Substitutions in a minibinder against a Bacteroidota N-acetyltransferase

The target is an N-acetyltransferase family protein from Bacteroidota.

Target sequence: MRLEFKFATPEDLEQITCTYNAAIALGGITADTTAQSVNSRLIWYNQHIESQLPVWTIYCNKNYCGWMSLSAFYGRPAYLGCKEVSIYLNPEFYNQGIGTHALLELIKYAQAHNLHTLLAFIFSKNLNSIHLFAKLGFKPWGVLPEIADVKNYFENLEIWGLKL

Starting binder sequence: MREEKINLIKQLIEIVERAMNADEEEREKLWREFMRLAVKYGKLLEDEEEKDEFGSFALEAAKAIRKHDIEALKEKREVLKEILEEVEKQ

Co-folded model of the target and the binder:
């Protein structure tokens, strides 16, 4: 298994959108409940460009597998050393160790850029993500009970943290 | 509002025209500026379908700038000119 991590370009946006929409369709992974448009993803990508926060594409054996990103947490000056982690793989690439290697690469980047804290916001029923982040040393720092209305039920949001 | 739309479309046209003769380093700056202004223009639209159509157009224009695809850039310029004419008639 050979992995590559590349900073995203406009050519990647359609693939990134498809991966995200696949996660929406599966349910229980993201707080968005309807498929996202090209315009929505263009706005999202432009925000990363303006804030200089990275989005990566992930390749496994030269095949696109998914994407990951760092986002601002809360937007206040006291939190600038703290970033939110997102990682999304196409479903056919689940459970192959790809998420582990991707998150290690992201952690290395965060350390090189003097970030002191990474946060992941994970639904309680998303056991795959919980296991991934726990494996990489993230710890459960909090639970927000039943705050996410995901159409058919109210889901808990867990806050997982890693001190760097 | 209409005047802001006209100004943004004119700037988008100018970026496309500059991209046709720009080197790689300048094109890296131009596609980012194009995207920034296109997002700003899209926020002025009220119809969701129109926003999505313009978003798709803008993404393809940004790719054409990066690739230095002259034929695509000429096509994007003409679409922007048509949009400008439509906005000016409002």
């Amino acid at each position: 298994m050979r992995l590559e991590f590349k900073f995203a370009t406009p050519e990647d946006l359609e693939q990134i959108t498809c991966t995200y929409n696949a996660a929406i369709a599966l349910g229980g992974i993201t707080a968005d409940t309807t498929a996202q448009s090209v315009n929505s993803r263009l706005i999202w990508y432009n925000q990363h460009i303006e804030s200089q926060l990275p989005v990566w594409t992930i390749y496994c054996n030269k095949n696109y597998c998914g994407w990951m990103s760092l986002s601002a947490f809360y937007g206040r000056p006291a939190y600038l050393g703290c970033k939110e982690v997102s990682i999304y793989l196409n479903p056919e690439f689940y459970n192959q160790g790809i998420g582990t290697h991707a998150l290690l690469e992201l952690i290395k980047y965060a350390q090189a850029h003097n970030l002191h804290t990474l946060l992941a916001f994970i639904f309680s029923k998303n056991l795959n993500s919980i296991h991934l982040f726990a494996k990489l040393g993230f710890k459960p720092w909090g639970v927000l009970p039943e705050i996410a209305d995901v159409k058919n039920y109210f889901e808990n949001l867990e806050i997982w943290g890693l001190k760097l | 509002m209409r005047e802001e739309k006209i100004n943004l479309i004119k700037q988008l046209i100018e970026i496309v025209e500059r991209a046709m003769n720009a080197d790689e380093e300048e094109r890296e700056k131009l596609w980012r500026e194009f995207m920034r202004l296109a997002v700003k223009y899209g926020k002025l639209l009220e119809d969701e379908e129109e926003k999505d159509e313009f978003g798709s157009f803008a993404l393809e224009a940004a790719k054409a700038i990066r690739k230095h695809d002259i034929e695509a850039l000429k096509e994007k310029r003409e679409v922007l000119k048509e949009i400008l004419e439509e906005v000016e008639k409002q």

All structures and rankings here are computed predictions, with no measured affinity behind them.

The first variant makes three substitutions in the binder: Val39→Ala, Asp52→Gln and Arg66→Pro. Val39 rests against the target's Leu42, Ile43 and Asn46, Asp52 hydrogen-bonds to its Ser37, and Arg66 lies across its Thr9, Pro10 and Glu11, forming a salt bridge with the glutamate. The variant ranks far lower than the start and has no reliable placement on the target. Lost hydrophobic surface or a proline within a helix could each be responsible.

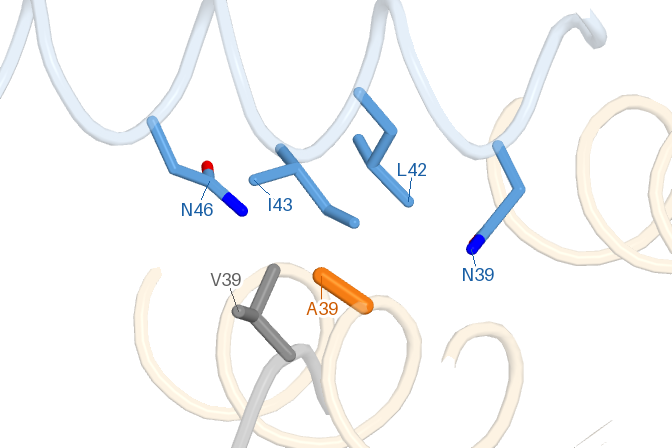
Val39→Ala near target Leu42, Ile43 and Asn46, with the old side chain gray, the new one orange and target residues blue. Dashes in these pictures mark polar contacts in a single prediction; the description keeps to bonds found in a majority of the models.

Gly55→Ala alters a position in the binder's third helix that only grazes the target's Asn39 and Leu42. It ranks far higher and becomes the working design. The new methyl group meets both residues and Val38, while the binder's Lys51 reaches target Asn39 and its Asp52 hydrogen-bonds to that residue's backbone. Alanine probably fills a small gap and steadies the helix better than flexible glycine.

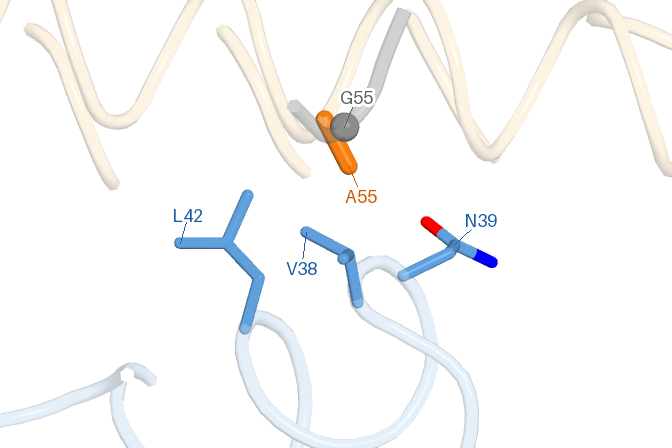
Gly55→Ala beside target Val38, Asn39 and Leu42.

Trp31→Ile, Arg36→Trp and Glu60→His come together. Trp31 covers the target's Pro10, Tyr45 and Ile49, Arg36 touches its Glu50, and Glu60 sits near the like charge of its Glu14. The ranking falls far below the working design, and the binding mode is uncertain. Losing the broad indole ring may outweigh any relief of charge repulsion, though the effects cannot be separated.

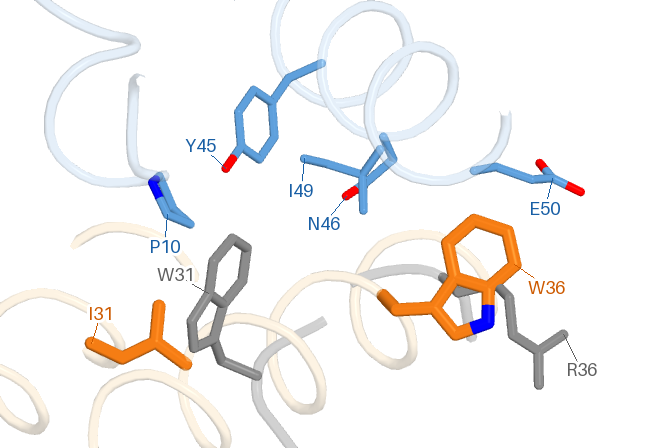
Trp31→Ile and Arg36→Trp with target Pro10, Tyr45, Ile49 and Glu50.

Lys51→Tyr replaces a side chain that leans on the target's Asn39. This variant ranks far lower, with no dependable docked position. A rigid ring may fit poorly where a flexible, charged chain lay, but the modest original contact does not explain so large a drop.

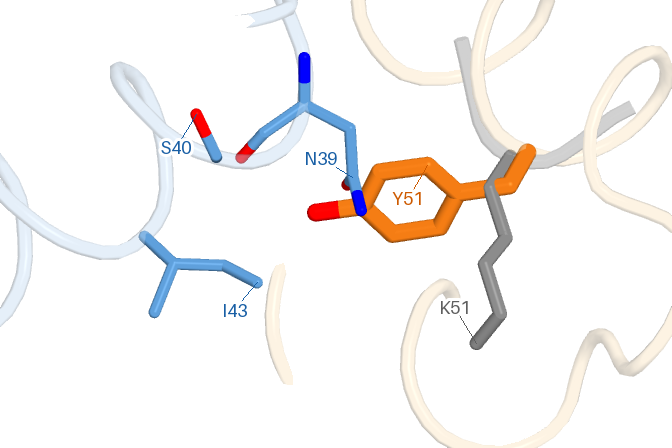
Lys51→Tyr, overlaid on the earlier pose, near target Asn39, Ser40 and Ile43.

Lys67→Ser shortens a residue touching the target's Glu11. The ranking is essentially unchanged, and lysine stays. Serine makes no lasting contact, and the binder's Ala55 slips off target Leu42, which suggests that neither contact contributes much.

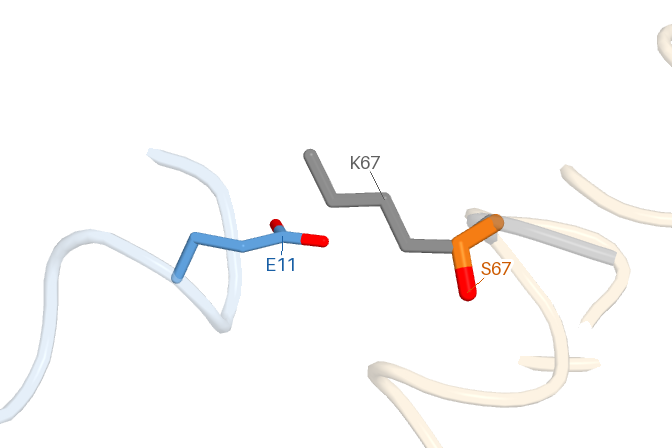
Lys67→Ser near target Glu11.

Another variant combines Asp52→Gly, Glu60→Tyr and Arg66→His. Asp52 hydrogen-bonds to the target's Ser37 and Asn39 backbone, Glu60 lies near its Glu14, and Arg66 spans its Thr9 to Glu11. It ranks far lower, and the prediction settles on no convincing complex. Glycine cannot make the side-chain hydrogen bonds and histidine is unlikely to keep the salt bridge, so both ends of the interface may suffer.

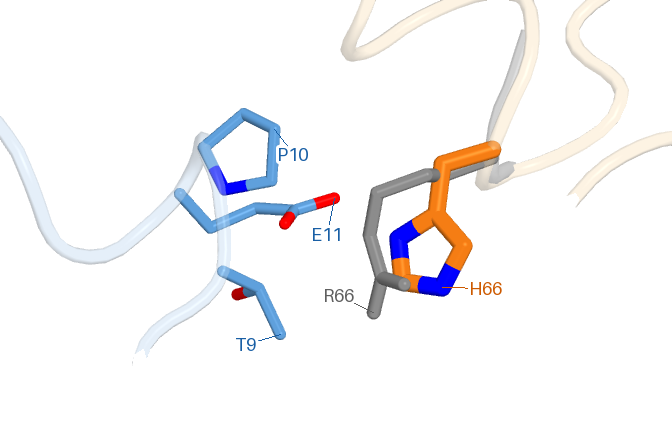
Arg66→His, overlaid on the earlier pose, with target Thr9, Pro10 and Glu11.

Lys51→Leu and Ser56→Gly change the residue against the target's Asn39 and one that brushes its Val38. The pair ranks far lower and cannot be placed with confidence. Glycine may loosen the helix, or leucine may be a poor partner for the polar asparagine.

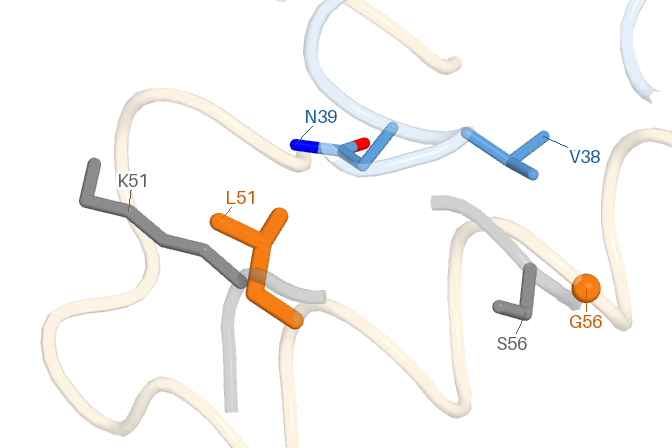
Lys51→Leu and Ser56→Gly beside target Val38 and Asn39.

Asp52→Glu and Arg66→Lys each preserve a charge, at the residue bonded to the target's Ser37 and Asn39 and at the one spanning its Thr9 to Glu11. The result ranks lower. Glu52 gives up Ser37 but touches target Val38 and bonds to the backbone of Val38 and Asn39. Lys66 retains only target Thr9, and the binder's Lys51 and Ala55 lose target Asn39 and Leu42, respectively. Reduced coverage at position 66 is a plausible cause.

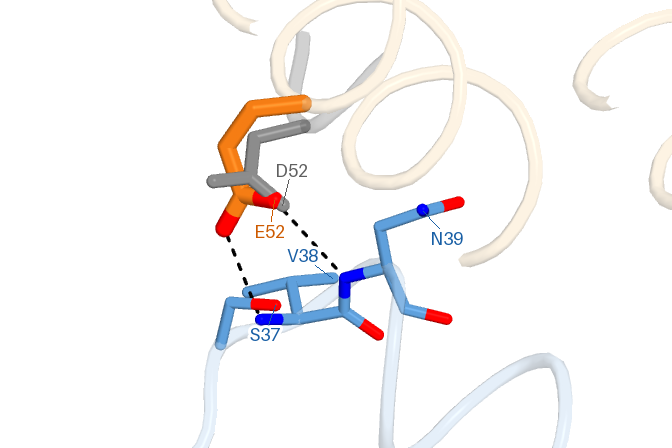
Asp52→Glu with target Ser37, Val38 and Asn39.

Asp52→Glu returns, now with Glu50→Lys and Arg66→Tyr. The binder's Glu50 has no regular partner on the target, while Asp52 and Arg66 hold the contacts just described. This variant ranks higher, and all three substitutions enter the working design. Lys50 stays clear of the target. Glu52 keeps the bonds to target Ser37 and Asn39, and adds a backbone hydrogen bond and side-chain contact with Val38. Tyr66 covers target Thr9, Pro10 and Glu11 without a salt bridge.

Elsewhere, the binder's Met35 takes over target Ile49 from Trp31, Leu59 reaches target Glu14, and Lys51 and Ala55 loosen their contacts as in the preceding variant. The comparison hints that coverage matters more than charge at position 66, although Lys50 also distinguishes the two.

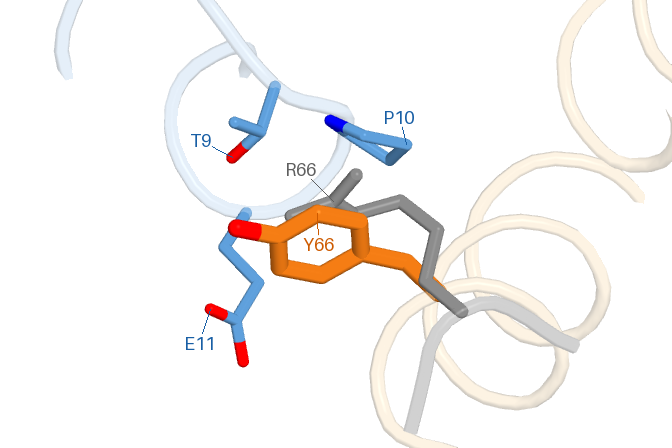
Arg66→Tyr with target Thr9, Pro10 and Glu11.

Ile83→Ala trims a residue in the binder's fourth helix that makes no persistent contact with the target. The design ranks about level, and isoleucine is retained. Alanine also lies away from the interface, which probably explains the indifference.

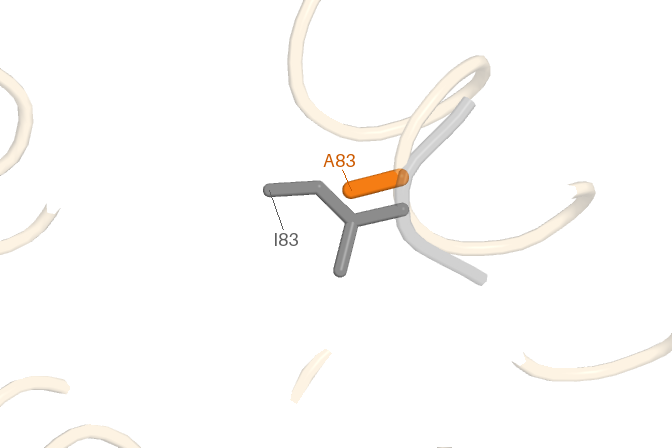
Ile83→Ala, with no target residue close enough to show.

Lys63→Tyr replaces a residue that lies along the target's Pro10 and Glu11 and forms a salt bridge with its Glu14. It ranks far lower. Tyrosine touches and hydrogen-bonds to Glu11 but loses Pro10 and Glu14. The binder's Leu59 and Glu60 also move away from Glu14, and target Ile49 passes from Met35 back to Trp31. A neutral hydrogen bond seems a poor exchange for a positive charge on this acidic patch.

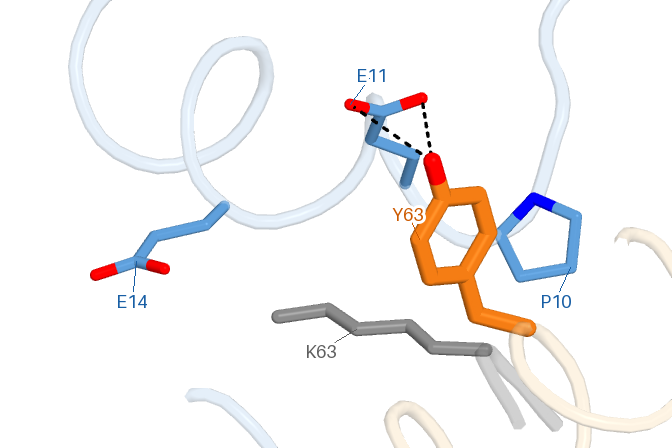
Lys63→Tyr with target Pro10, Glu11 and Glu14.

Val39→Met and Lys51→Arg alter the residue seated on the target's Leu42, Ile43 and Asn46 and one now just skimming its Asn39. Together they rank far lower. Met39 loses Ile43, Arg51 finds no stable partner, and the binder's Met35 leaves target Tyr45. Glu52 trades its hydrogen bonds to target Ser37 and Val38 for another to Asn39, while Lys67 gains a salt bridge with target Glu11. The longer methionine may disturb a fit suited to compact valine, though arginine could share the blame.

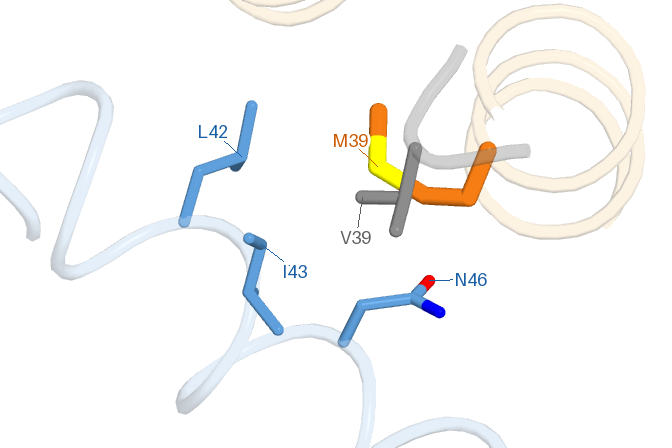
Val39→Met with target Leu42, Ile43 and Asn46.

Glu52→Gln and Ala62→Phe involve the residue hydrogen-bonded to the target's Ser37 to Asn39 and a small one against its Pro10. This combination ranks far lower, leaving the binder's position unresolved. Glutamine should accept backbone hydrogen bonds less strongly than a carboxylate, and phenylalanine may be too large for the space beside the proline.

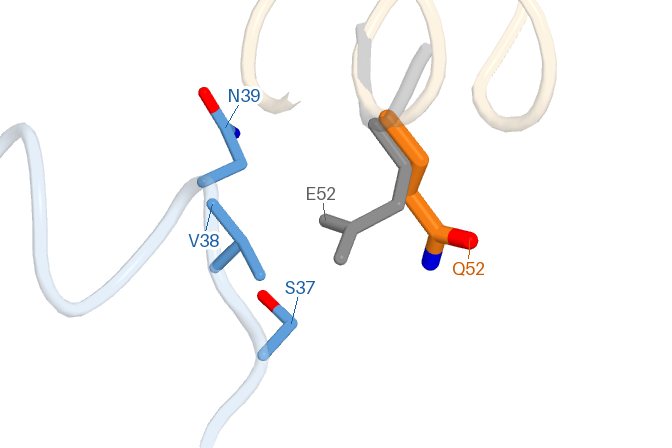
Glu52→Gln, overlaid on the earlier pose, with target Ser37, Val38 and Asn39.

Met35→Arg, Arg36→Glu and Glu52→Trp are tried as a set. Met35 contacts the target's Leu42, Tyr45 and Ile49, Arg36 its Glu50, and Glu52 its Ser37 to Asn39. The variant ranks far lower and yields no trustworthy arrangement. Each change could hurt, by putting charge on a hydrophobic patch, setting acid against acid, or removing a hydrogen-bonding carboxylate.

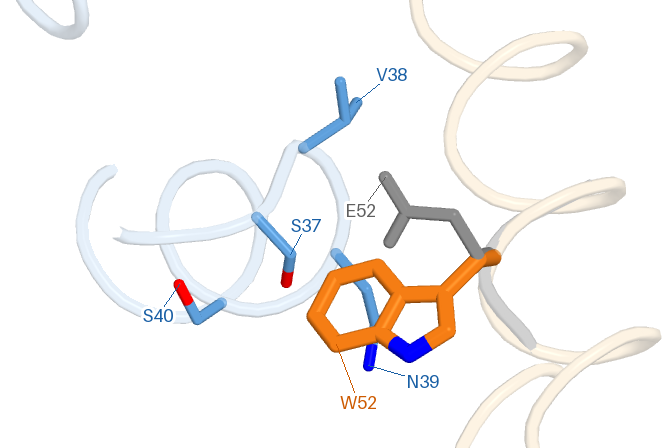
Glu52→Trp, overlaid on the earlier pose, near target Ser37 to Ser40.

Met35→Ile and Ser56→Ile change the residue on the target's Leu42, Tyr45 and Ile49 and the one at the edge of its Val38. The pair ranks higher and is carried into the working design. Ile35 keeps methionine's partners and adds target Asn46, while Ile56 settles against Val38. Both plausibly improve the nonpolar fit, but neither is tested alone.

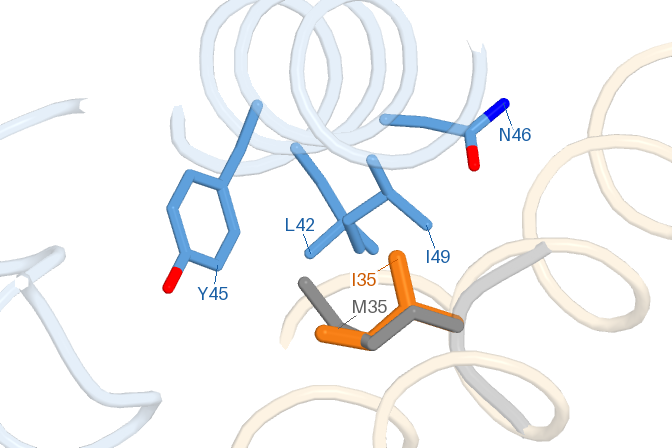
Met35→Ile with target Leu42, Tyr45, Asn46 and Ile49.

Ile35→Trp, Leu59→Arg and Lys67→Glu follow. Ile35 has the contacts just described, Leu59 lies against the target's Pro10, Leu13 and Glu14, and Lys67 touches its Glu11. The design ranks far lower, with no credible docking. Crowding at position 35, a buried charge at 59 and repulsion at 67 are all possible causes.

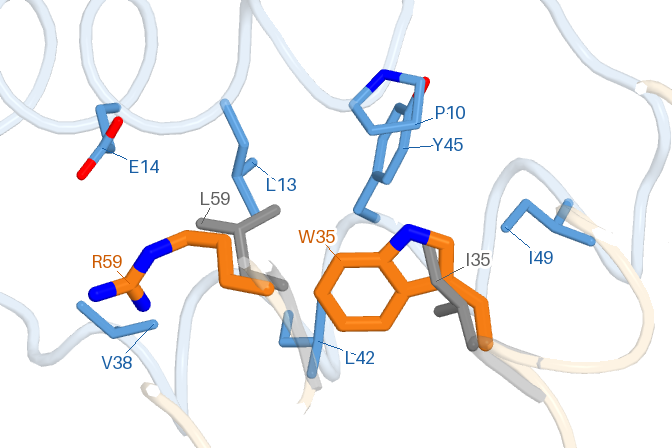
Ile35→Trp and Leu59→Arg, overlaid on the earlier pose, near target Pro10, Leu13, Glu14, Leu42, Tyr45 and Ile49.

Lys63→Tyr is tried on the updated working design, where lysine still touches the target's Pro10 and Glu11 and pairs with its Glu14. Once more it ranks far lower. Tyrosine again engages only Glu11. The binder's Leu59 shifts from target Glu14 toward Leu42, Glu60 moves away from Glu14, and Tyr66 loses target Pro10. The repetition supports a role for lysine's charge and reach.

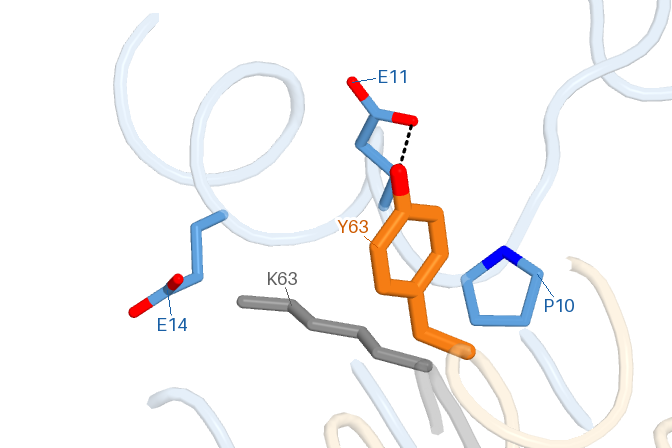
Lys63→Tyr beside target Pro10, Glu11 and Glu14.

Trp31→Arg and Ile56→Glu replace the ring now covering the target's Thr9, Pro10 and Tyr45 and the side chain on its Val38. The variant ranks far lower. Arg31 keeps only Pro10, and Glu56 still touches Val38. The binder's Ile35 loses target Ile49, while Leu59 and Glu60 withdraw from target Glu14. Charged groups probably suit these largely nonpolar surfaces poorly.

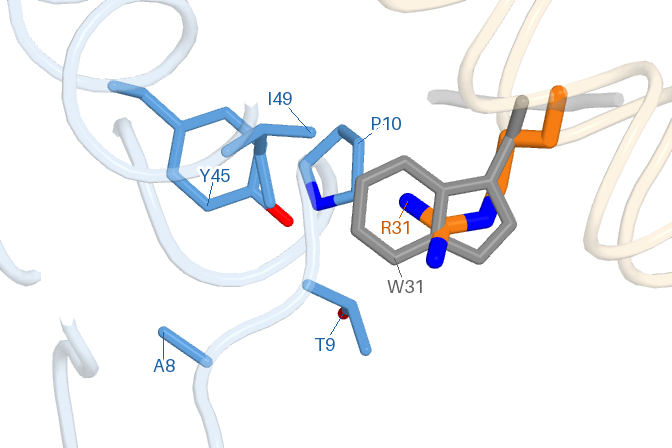
Trp31→Arg with target Thr9, Pro10, Tyr45 and Ile49.

The best design carries Met35→Ile, Glu50→Lys, Asp52→Glu, Gly55→Ala, Ser56→Ile and Arg66→Tyr. It ranks far higher than the start, and its interface is predicted with confidence.

Final binder sequence: MREEKINLIKQLIEIVERAMNADEEEREKLWREFIRLAVKYGKLLEDEEKKEEFAIFALEAAKAIYKHDIEALKEKREVLKEILEEVEKQ

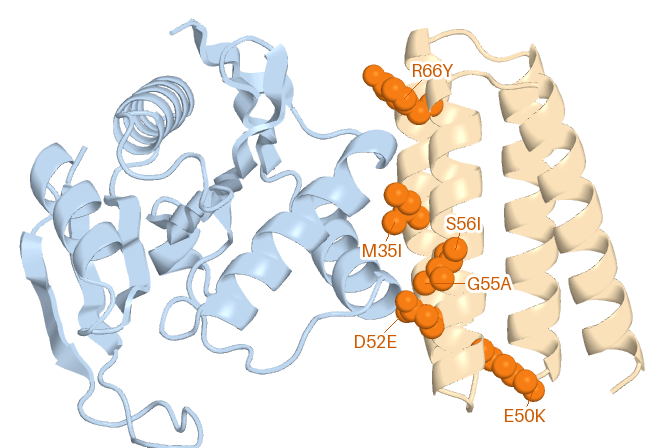
The final complex, with the target pale blue, the binder pale orange and side chains that differ from the start as orange spheres.

The predictions favor a binder that covers two neighboring target helices with well-fitted nonpolar side chains. Binder Ile35 and Val39 suit the face running from target Leu42 to Ile49, while Trp31, Leu59, a small Ala62 and Tyr66 surround target Pro10. Near target Val38 and Asn39, the preferred residues are alanine at binder position 55, isoleucine at 56 and a carboxylate at 52 for backbone hydrogen bonds. Across from target Glu14, they favor lysine at 63.

The clearest evidence, from single substitutions, supports alanine over glycine at binder position 55 and argues against tyrosine at 51 or 63, while positions 67 and 83 tolerate smaller residues. The combined variants suggest, less firmly, avoiding charges on the nonpolar patches, bulky residues at 35, 39 or 62, and glycine or proline in the binder's third helix.